# Side-chain requirements of a minibinder against phosphoglycolate phosphatase

The binder covers a largely helical surface of a Planctomycetota phosphoglycolate phosphatase, where nonpolar side chains lie among acidic and basic ones and loops border the helices. The binder, a 72-residue miniprotein, meets this surface mainly with its first helix and the loop after its second. All structures and effects on binding described here are computed, not measured.

Target sequence: MMSTVCLFDIDGTLLNSGGAGQHAMEQALLDVFGVTGPYEDIRAAGRTDKAITTDLFNHHKIELSEENWNSFLESYVAHLPNSLATQKGSVLPGIVDILNRLSEDESVSLGLLTGNLRVGADVKLQHYKLDHHFKFGGFGDVHHDRDDVARFALQEAIRHLDCDVPGETVWVIGDTPSDVTCGRAIGARTIAVATGIYDAKVLKDAKPDYLFDDFSDVTTVVDCLMGLANSAE

Starting binder: MNLDFLNEQDQALFETMIALFRHFRRKNGFRSVQEAYEAFKEHFKKNFPSSYSPELMKLFREYVLKYFGKEQ

Backbone model:
Amino acid sequence: MMSTVCLFDIDGTLLNSGGAGQHAMEQALLDVFGVTGPYEDIRAAGRTDKAITTDLFNHHKIELSEENWNSFLESYVAHLPNSLATQKGSVLPGIVDILNRLSEDESVSLGLLTGNLRVGADVKLQHYKLDHHFKFGGFGDVHHDRDDVARFALQEAIRHLDCDVPGETVWVIGDTPSDVTCGRAIGARTIAVATGIYDAKVLKDAKPDYLFDDFSDVTTVVDCLMGLANSAE
Amino acid sequence: MNLDFLNEQDQALFETMIALFRHFRRKNGFRSVQEAYEAFKEHFKKNFPSSYSPELMKLFREYVLKYFGKEQ
């Protein structure tokens, strides 16, 4: 039986971490490389942690080496739990109810399509008690291009389900134009939500299949994902 | 150790585990690599449960004992 696959972004879609990711990266820059503020505004939205880190290293004239990458990564991951505890974030409207309803449906498979490092995604989701919903994903450890993350997320869905996953059975749900673009790159349908840094007007220009201000109307969102919104039948 | 049979994300996770293990050992002062590994396994399961794989962790144990065991 063909499953509906829902690939969720994390930051700005499931939760707002209160800037905890940026805070943890800044602490890692200080700890490992002695970099002190003021920091450039991190252009994190819609980008992978690999791409963000590459830009940070280049900006601060830090050599792009495996040693420097690994030292930064370990420090970032070590700081992230404290940053989450102190930076006061929240789960976004409707998300708990949406994920609970989708997880109860045997025809739905939940995965991640995120720019986060894999272990960073775990730390964030565990902090907000959302981790148990997601069974596979594409992560930002390797690729700079979000389209490649989307392709890995689809490959992981195929591996998890042990069958082909046609693009029309896949939803990509996110809060950035890049979420819409990367969803299109894998032939998926797209939902954009204006709960991140981009307003609805900007998101509309990316031409998602559906656009919401937020996910507080749980029934409508679930109906869209299940293909019920446009059915007279 | 040759990890080519793993996909790119699992290879990246394995490299992440190596980095995290080095940090974990440095901070905790274990008496042996085996003791450090056992503690790290439980730490990893607790803090990164969605990334934990018994199969990948078994491979990681072999790596740690081979390459870190000479440091005792």
């Amino acid at each position: 039986m063909m499953s509906t696959v829902c690939l969720f972004d994390i930051d700005g879609t499931l939760l707002n971490s209160g800037g905890a990711g940026q805070h943890a990266m800044e602490q890692a820059l200080l700890d490992v490389f002695g970099v002190t503020g003021p920091y450039e505004d991190i252009r994190a939205a819609g980008r992978t942690d690999k791409a963000i880190t590459t830009d940070l290293f280049n900006h601060h004239k830090i050599e792009l080496s495996e040693e420097n990458w690994n030292s930064f990564l370990e420090s970032y991951v070590a700081h992230l739990p404290n940053s989450l505890a102190t930076q006061k974030g929240s789960v976004l409207p409707g998300i708990v109810d949406i994920l609970n309803r989708l997880s109860e449906d045997e025809s739905v498979s939940l995965g991640l399509l995120t720019g986060n490092l894999r272990v960073g995604a775990d730390v964030k989701l565990q902090h907000y008690k959302l981790d148990h919903h997601f069974k596979f994903g594409g992560f930002g450890d390797v690729h700079h291009d979000r389209d490649d993350v989307a392709r890995f997320a689809l490959q992981e869905a195929i591996r998890h389900l042990d069958c082909d996953v046609p693009g029309e059975t896949v939803w990509v749900i996110g809060d950035t134009p890049s979420d819409v673009t990367c969803g299109r790159a894998i032939g998926a349908r797209t939902i954009a939500v204006a709960t991140g840094i981009y307003d609805a007007k900007v998101l509309k220009d990316a031409k998602p299949d559906y656009l919401f201000d937020d996910f507080s109307d749980v029934t409508t969102v679930v109906d869209c994902l299940m293909g019920l919104a446009n059915s007279a039948e | 150790m040759n990890l080519d049979f793993l996909n790119e994300q699992d290879q990246a996770l394995f490299e992440t585990m190596i980095a995290l293990f080095r940090h974990f050992r440095r901070k905790n002062g274990f008496r042996s690599v085996q003791e450090a590994y056992e503690a790290f396994k439980e730490h990893f399961k607790k803090n990164f449960p969605s990334s934990y794989s018994p199969e990948l962790m078994k491979l990681f144990r072999e790596y740690v004992l081979k390459y870190f065991g000479k440091e005792q």

Each variant is built on, and compared with, the working design, meaning the best so far. Mutations are always in the binder, and the partners they contact belong to the target.

## 1. Positions 12 and 48

Mutating Ala12 to Leu and Phe48 to Leu is predicted to impair binding severely. Ala12, in the first helix, rests against the target's Asp141, while the loop residue Phe48 covers Val77, Val119, Asp122 and Val123. The variant yields no reliable bound structure, so crowding at position 12 and loss of aromatic packing at 48 remain conjectures.

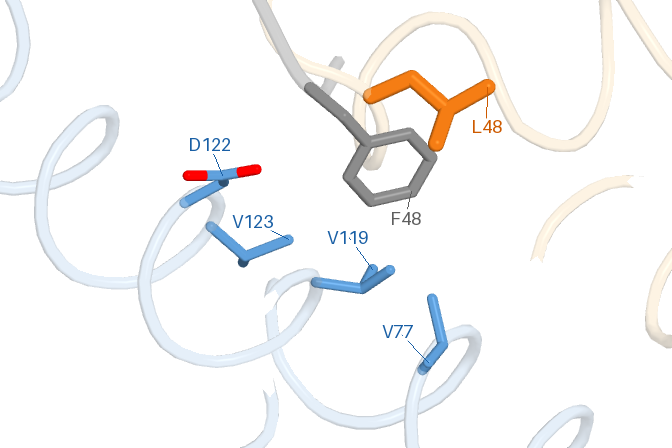
Phe48 to Leu beside target Val77, Val119, Asp122 and Val123, with the old side chain gray, the new one orange and target residues blue. Each close-up shows one of several predicted models, with close polar atoms joined by dashes; only those that persist from model to model count as bonds in the text.

## 2. Positions 46 and 49

With Lys46 to Gln and Pro49 to Tyr, predicted binding is reduced. The backbone hydrogen bond from position 46, in the second helix, to the target's Gln126 dwindles to a marginal contact. Tyr49 keeps proline's packing on Gln126 and adds packing and a hydrogen bond with Asp131, but these evidently bring no net gain.

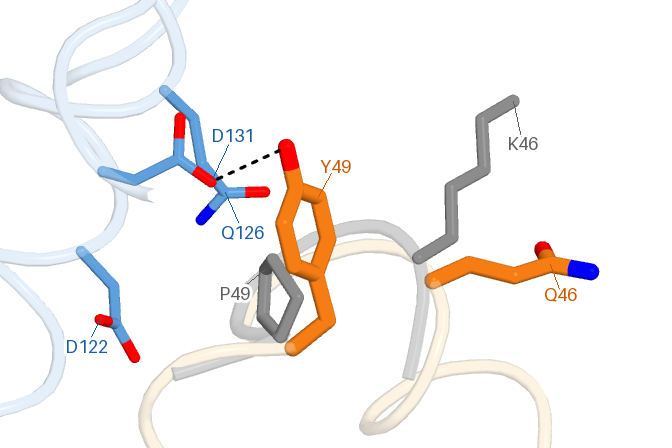
Pro49 to Tyr and Lys46 to Gln, with target Asp122, Gln126 and Asp131.

## 3. Positions 19, 20 and 51

The combination of Ala19 to Ser, Leu20 to Tyr and Ser51 to Gln is computed to be strongly unfavorable. Originally, Ala19 touches the target's Asn70, Leu20 lies on Glu74 and Val77, and Ser51 hydrogen-bonds to Asp122 through backbone and side chain. Larger residues might spoil these fits, but the variant cannot be placed with confidence.

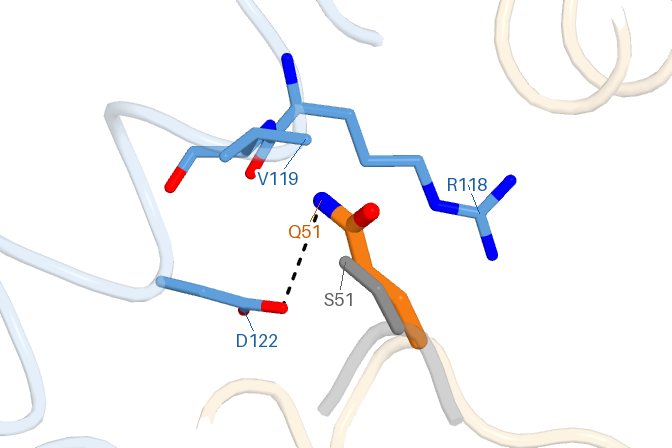
Ser51 to Gln, with target Arg118, Val119 and Asp122.

## 4. Positions 16 and 50

Changing Thr16 to Leu and Ser50 to Met is predicted to improve binding. Leu16 packs on the target's Leu73 and Val119, as threonine does. Met50 replaces serine's hydrogen bond to Asp122 with one from its backbone, and its long side chain lies against Asp122, Leu125 and Asp131. This added burial plausibly outweighs losses elsewhere, including the salt bridge from binder Asp10 to target Arg159. Both mutations enter the working design.

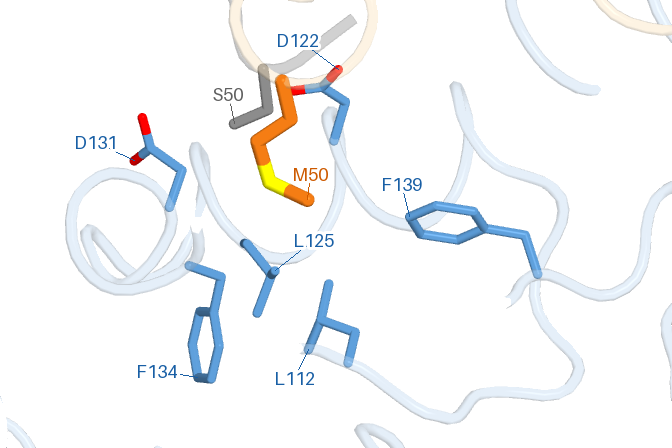
Ser50 to Met, with target residues including Asp122, Leu125 and Asp131.

## 5. Positions 8, 13 and 16

A variant carrying Glu8 to Ala, Leu13 to Ile and Leu16 to Asp underperforms badly in silico. No dependable complex emerges. Alanine cannot reproduce the hydrogen bond of Glu8 to the target's His143, isoleucine reshapes the side chain lying on Arg118, and aspartate would bring charge against Leu73 and Val119. Any of these could contribute.

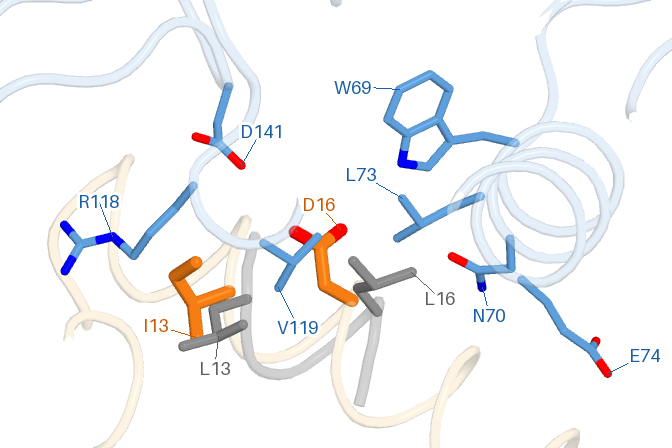
Leu16 to Asp and Leu13 to Ile, with target residues including Leu73, Arg118 and Val119.

## 6. Positions 7, 13 and 15

Together, Asn7 to Asp, Leu13 to Phe and Glu15 to Phe are predicted to be highly deleterious. Asn7, just before the first helix, hydrogen-bonds to the target's Glu156, whereas Asp7 confronts it with a like charge. Phe13 spreads from Arg118 onto Val119, which binder Leu16 no longer touches. Phe15 removes a charge near the target's Glu66 but finds no lasting partner. Repulsion and displaced packing are both credible causes.

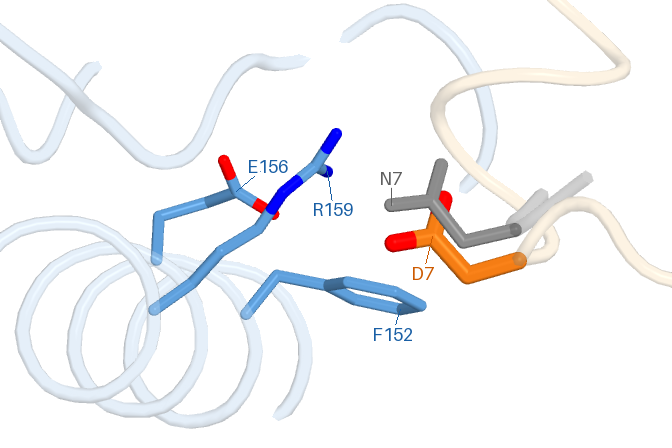
Asn7 to Asp, with target Phe152, Glu156 and Arg159.

## 7. Positions 16, 23 and 49

Predicted binding is improved by Leu16 to Thr, His23 to Ala and Pro49 to Gly. The restored Thr16 still covers the target's Leu73 and Val119, and Ala23 packs on Glu74 without histidine's hydrogen bond. Gly49 trades packing on Gln126 for a backbone hydrogen bond to Asp122, using an amide hydrogen that proline lacks. Elsewhere, binder Asp10 regains Arg159 and binder Gln9 bonds to the backbone of Gly137. The credit cannot be divided, and all three mutations are kept.

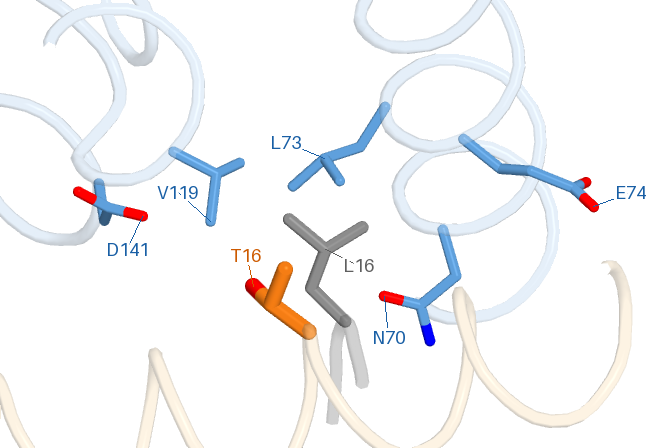
Leu16 to Thr, with target residues including Leu73 and Val119.

## 8. Positions 23, 46 and 51

Introducing Ala23 to Leu, Lys46 to Arg and Ser51 to Asp sharply reduces predicted binding. The variant has no trustworthy bound arrangement. Leucine adds bulk by the target's Glu74, and arginine alters a residue whose backbone bonds to Gln126. Aspartate is chemically the most suspect, since it would set a carboxylate against that of Asp122.

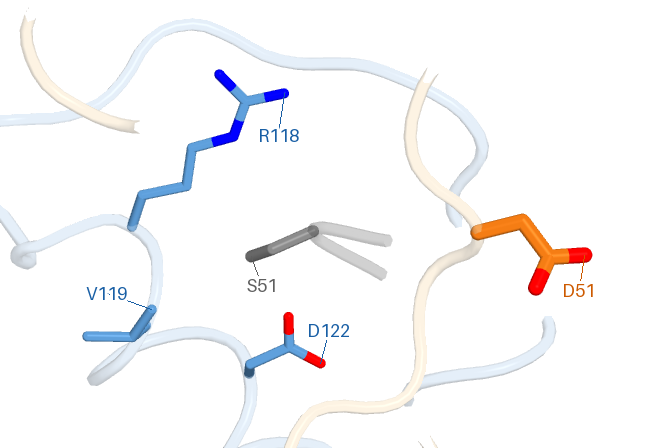
Ser51 to Asp, with the variant laid onto the earlier design's pose beside target Arg118, Val119 and Asp122.

## 9. Positions 19, 64 and 68

The variant with Ala19 to Val, Val64 to Ala and Phe68 to Leu outperforms the working design in silico. Val19 extends alanine's contact with the target's Asn70 to Glu74, perhaps by filling space between them. Positions 64 and 68, in and after the third helix, make no persistent target contact before or after, though they could act through the fold. All three mutations are carried forward.

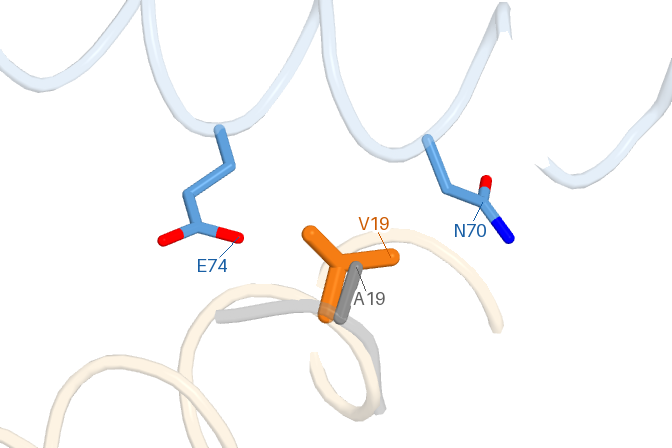
Ala19 to Val, with target Asn70 and Glu74.

## 10. Positions 20, 23 and 26

Leu20 to Glu, Ala23 to Met and Arg26 to Lys are jointly computed to be very unfavorable. Glu20 only grazes the target's Val77, Met23 still packs on Glu74, and Lys26 lacks arginine's salt bridge to Glu74. Binder Thr16 also leaves Leu73, suggesting that a charge at position 20 may unsettle the nonpolar contacts along this helix.

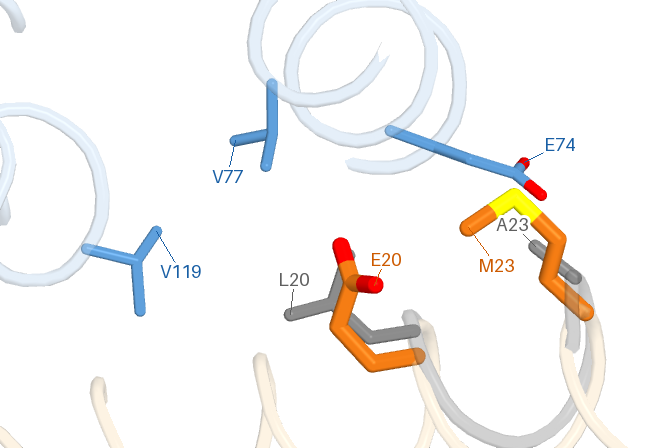
Leu20 to Glu and Ala23 to Met, with target Glu74, Val77 and Val119.

## 11. Positions 10 and 19

Mutating Asp10 to Gln and Val19 to Ser is predicted to impair binding. Neutral Gln10 forfeits the salt bridges to the target's Arg118 and Arg159, and the smaller Ser19 touches Glu74 but no longer Asn70. Either loss could explain the decline.

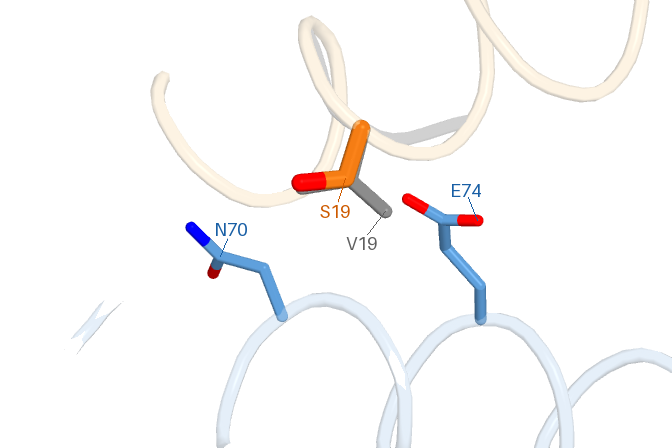
Val19 to Ser, with target Asn70 and Glu74.

## 12. Positions 19 and 49

After Val19 to Thr and Gly49 to Pro, predicted binding is essentially unchanged. Thr19, similar in shape to valine, keeps the target's Asn70 but not Glu74. Pro49 gives up the backbone bond to Asp122 and returns to Gln126, so glycine may matter less than its contact suggests. The working design retains Val19 and Gly49.

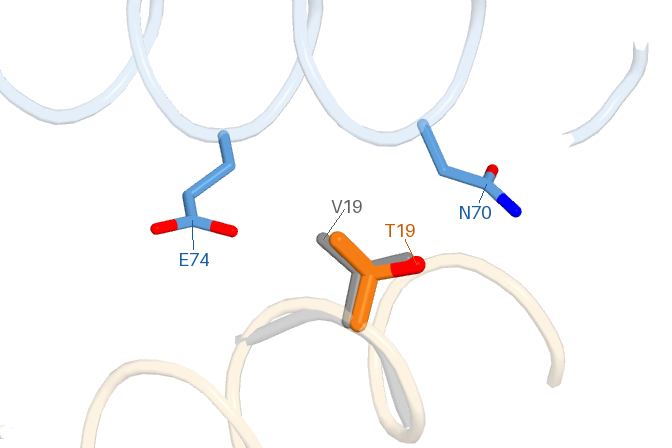
Val19 to Thr, with target Asn70 and Glu74.

## 13. Positions 26 and 46

The pair Arg26 to Leu and Lys46 to Ile is predicted to be neutral. Leu26 loses the salt bridge to the target's Glu74, while Ile46 forms a backbone hydrogen bond to Gln126, which lysine by now scarcely reaches. Either the bridge contributes little or the changes offset each other. Neither is adopted.

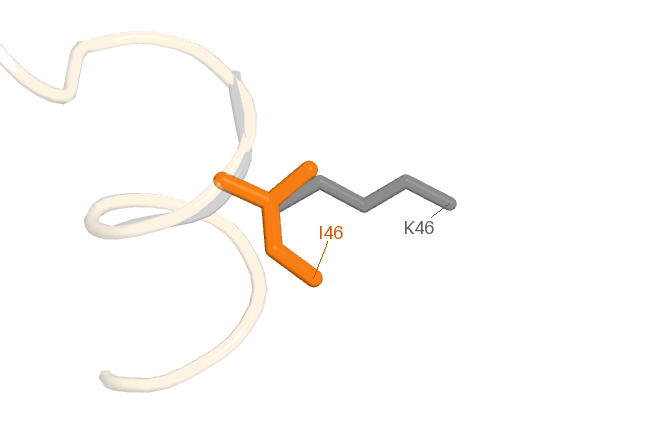
Lys46 to Ile, with no target residue close enough to be drawn.

## 14. Positions 8, 50 and 51

With Glu8 to His, Met50 to Phe and Ser51 to Arg, predicted binding is greatly reduced. His8 leaves the target's His143 and Phe152 for Val142. Phe50 still touches Asp122 but shifts from Leu125 and Asp131 toward Leu112, Phe134 and Phe139, while the backbone of Arg51 bonds to Arg118. Neither loop residue now hydrogen-bonds to Asp122, and binder Asp10 loses Arg118. The new aromatic packing apparently cannot compensate.

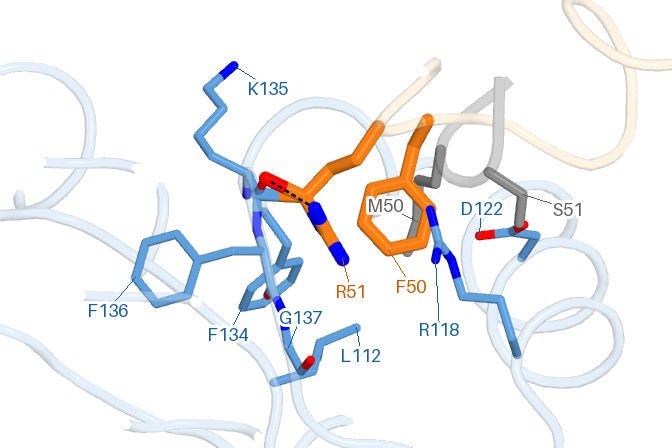
Met50 to Phe and Ser51 to Arg, with target residues including Leu112, Arg118, Asp122 and Phe134.

## 15. Positions 26, 49 and 51

Combining Arg26 to Tyr, Gly49 to Ser and Ser51 to Asp is predicted to be strongly deleterious. Tyr26 loses the target's Glu74, and the loop's hydrogen bonds to Asp122 disappear: Ser49 turns to Asp131, Asp51 merely brushes Lys135, and Met50 releases both its backbone bond and Leu125. Binder Asp10 again loses Arg118. Repulsion between binder Asp51 and target Asp122 would be consistent with this rearrangement.

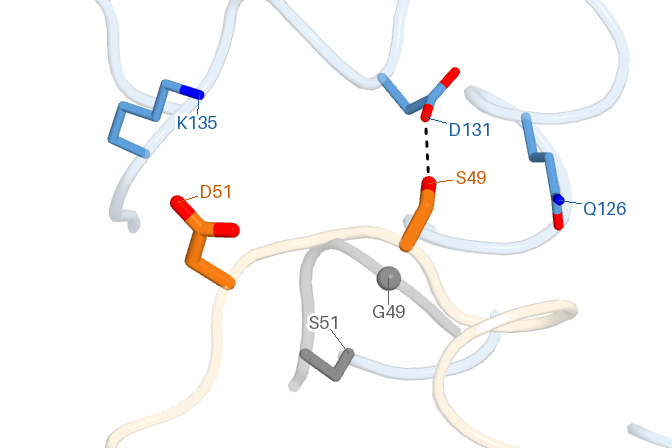
Ser51 to Asp and Gly49 to Ser, with the old binder laid onto the new pose beside target Gln126, Asp131 and Lys135.

## 16. Positions 19, 60 and 66

Val19 to Thr, Phe60 to Leu and Lys66 to Glu leave predicted binding about the same. Thr19 exchanges packing on the target's Glu74 for a hydrogen bond to Asn70, seemingly an even trade. Positions 60 and 66, in the third helix, have no stable target contact in either form. The working design stands.

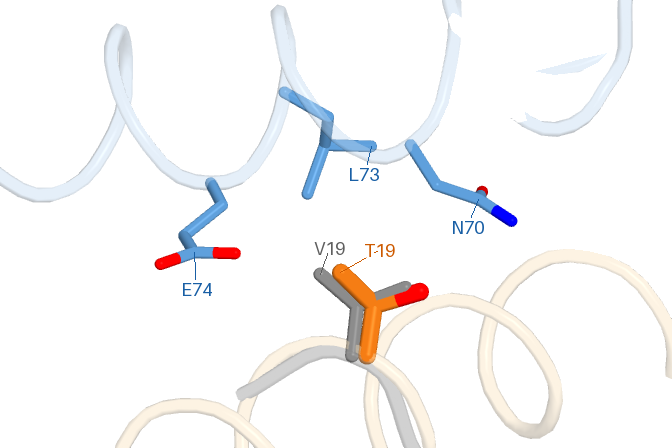
Val19 to Thr, with target Asn70, Leu73 and Glu74.

## The best design and what the target favors

Variant 9 is the best overall, with a confidently modelled interface and predicted binding far better than at the start. Its net mutations are Ala19 to Val, His23 to Ala, Pro49 to Gly, Ser50 to Met, Val64 to Ala and Phe68 to Leu.

Final binder: MNLDFLNEQDQALFETMIVLFRAFRRKNGFRSVQEAYEAFKEHFKKNFGMSYSPELMKLFREYALKYLGKEQ

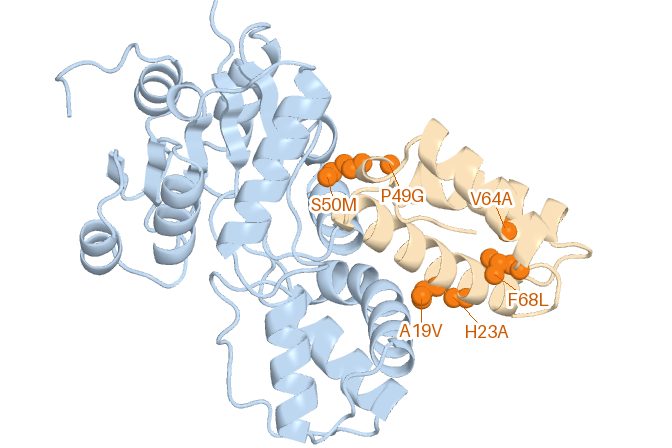
The final complex, with the target pale blue, the binder pale orange and side chains that differ from the start as orange spheres.

Because mutations were always combined, the preferences of single positions are inferences. The predictions favor a binder loop that hydrogen-bonds to the target's Asp122, with a small hydroxyl residue at 51 and a flexible nonpolar methionine at 50 reaching Leu125. Every variant replacing binder Ser51 does far worse in silico.

They also favor uncharged cover for the target's Leu73, Val77, Val119 and Val123, supplied by binder Thr16, Leu20 and Phe48, with valine or threonine at 19 and a small residue at 23. Near the start of the first helix, the preferred pattern has binder Asp10 paired with Arg118 and Arg159, Leu13 lying on Arg118, and Asn7, Glu8 and Gln9 hydrogen-bonding to Glu156, His143 and the backbone of Gly137 and Phe139, respectively.

Binder positions 26, 46 and 49 appear to allow some substitution. The predictions argue against acidic residues at 7 and 51, where they face target carboxylates, against charge at 16 and 20, and against bulk that pulls the loop's hydrogen bonds away from the target's Asp122.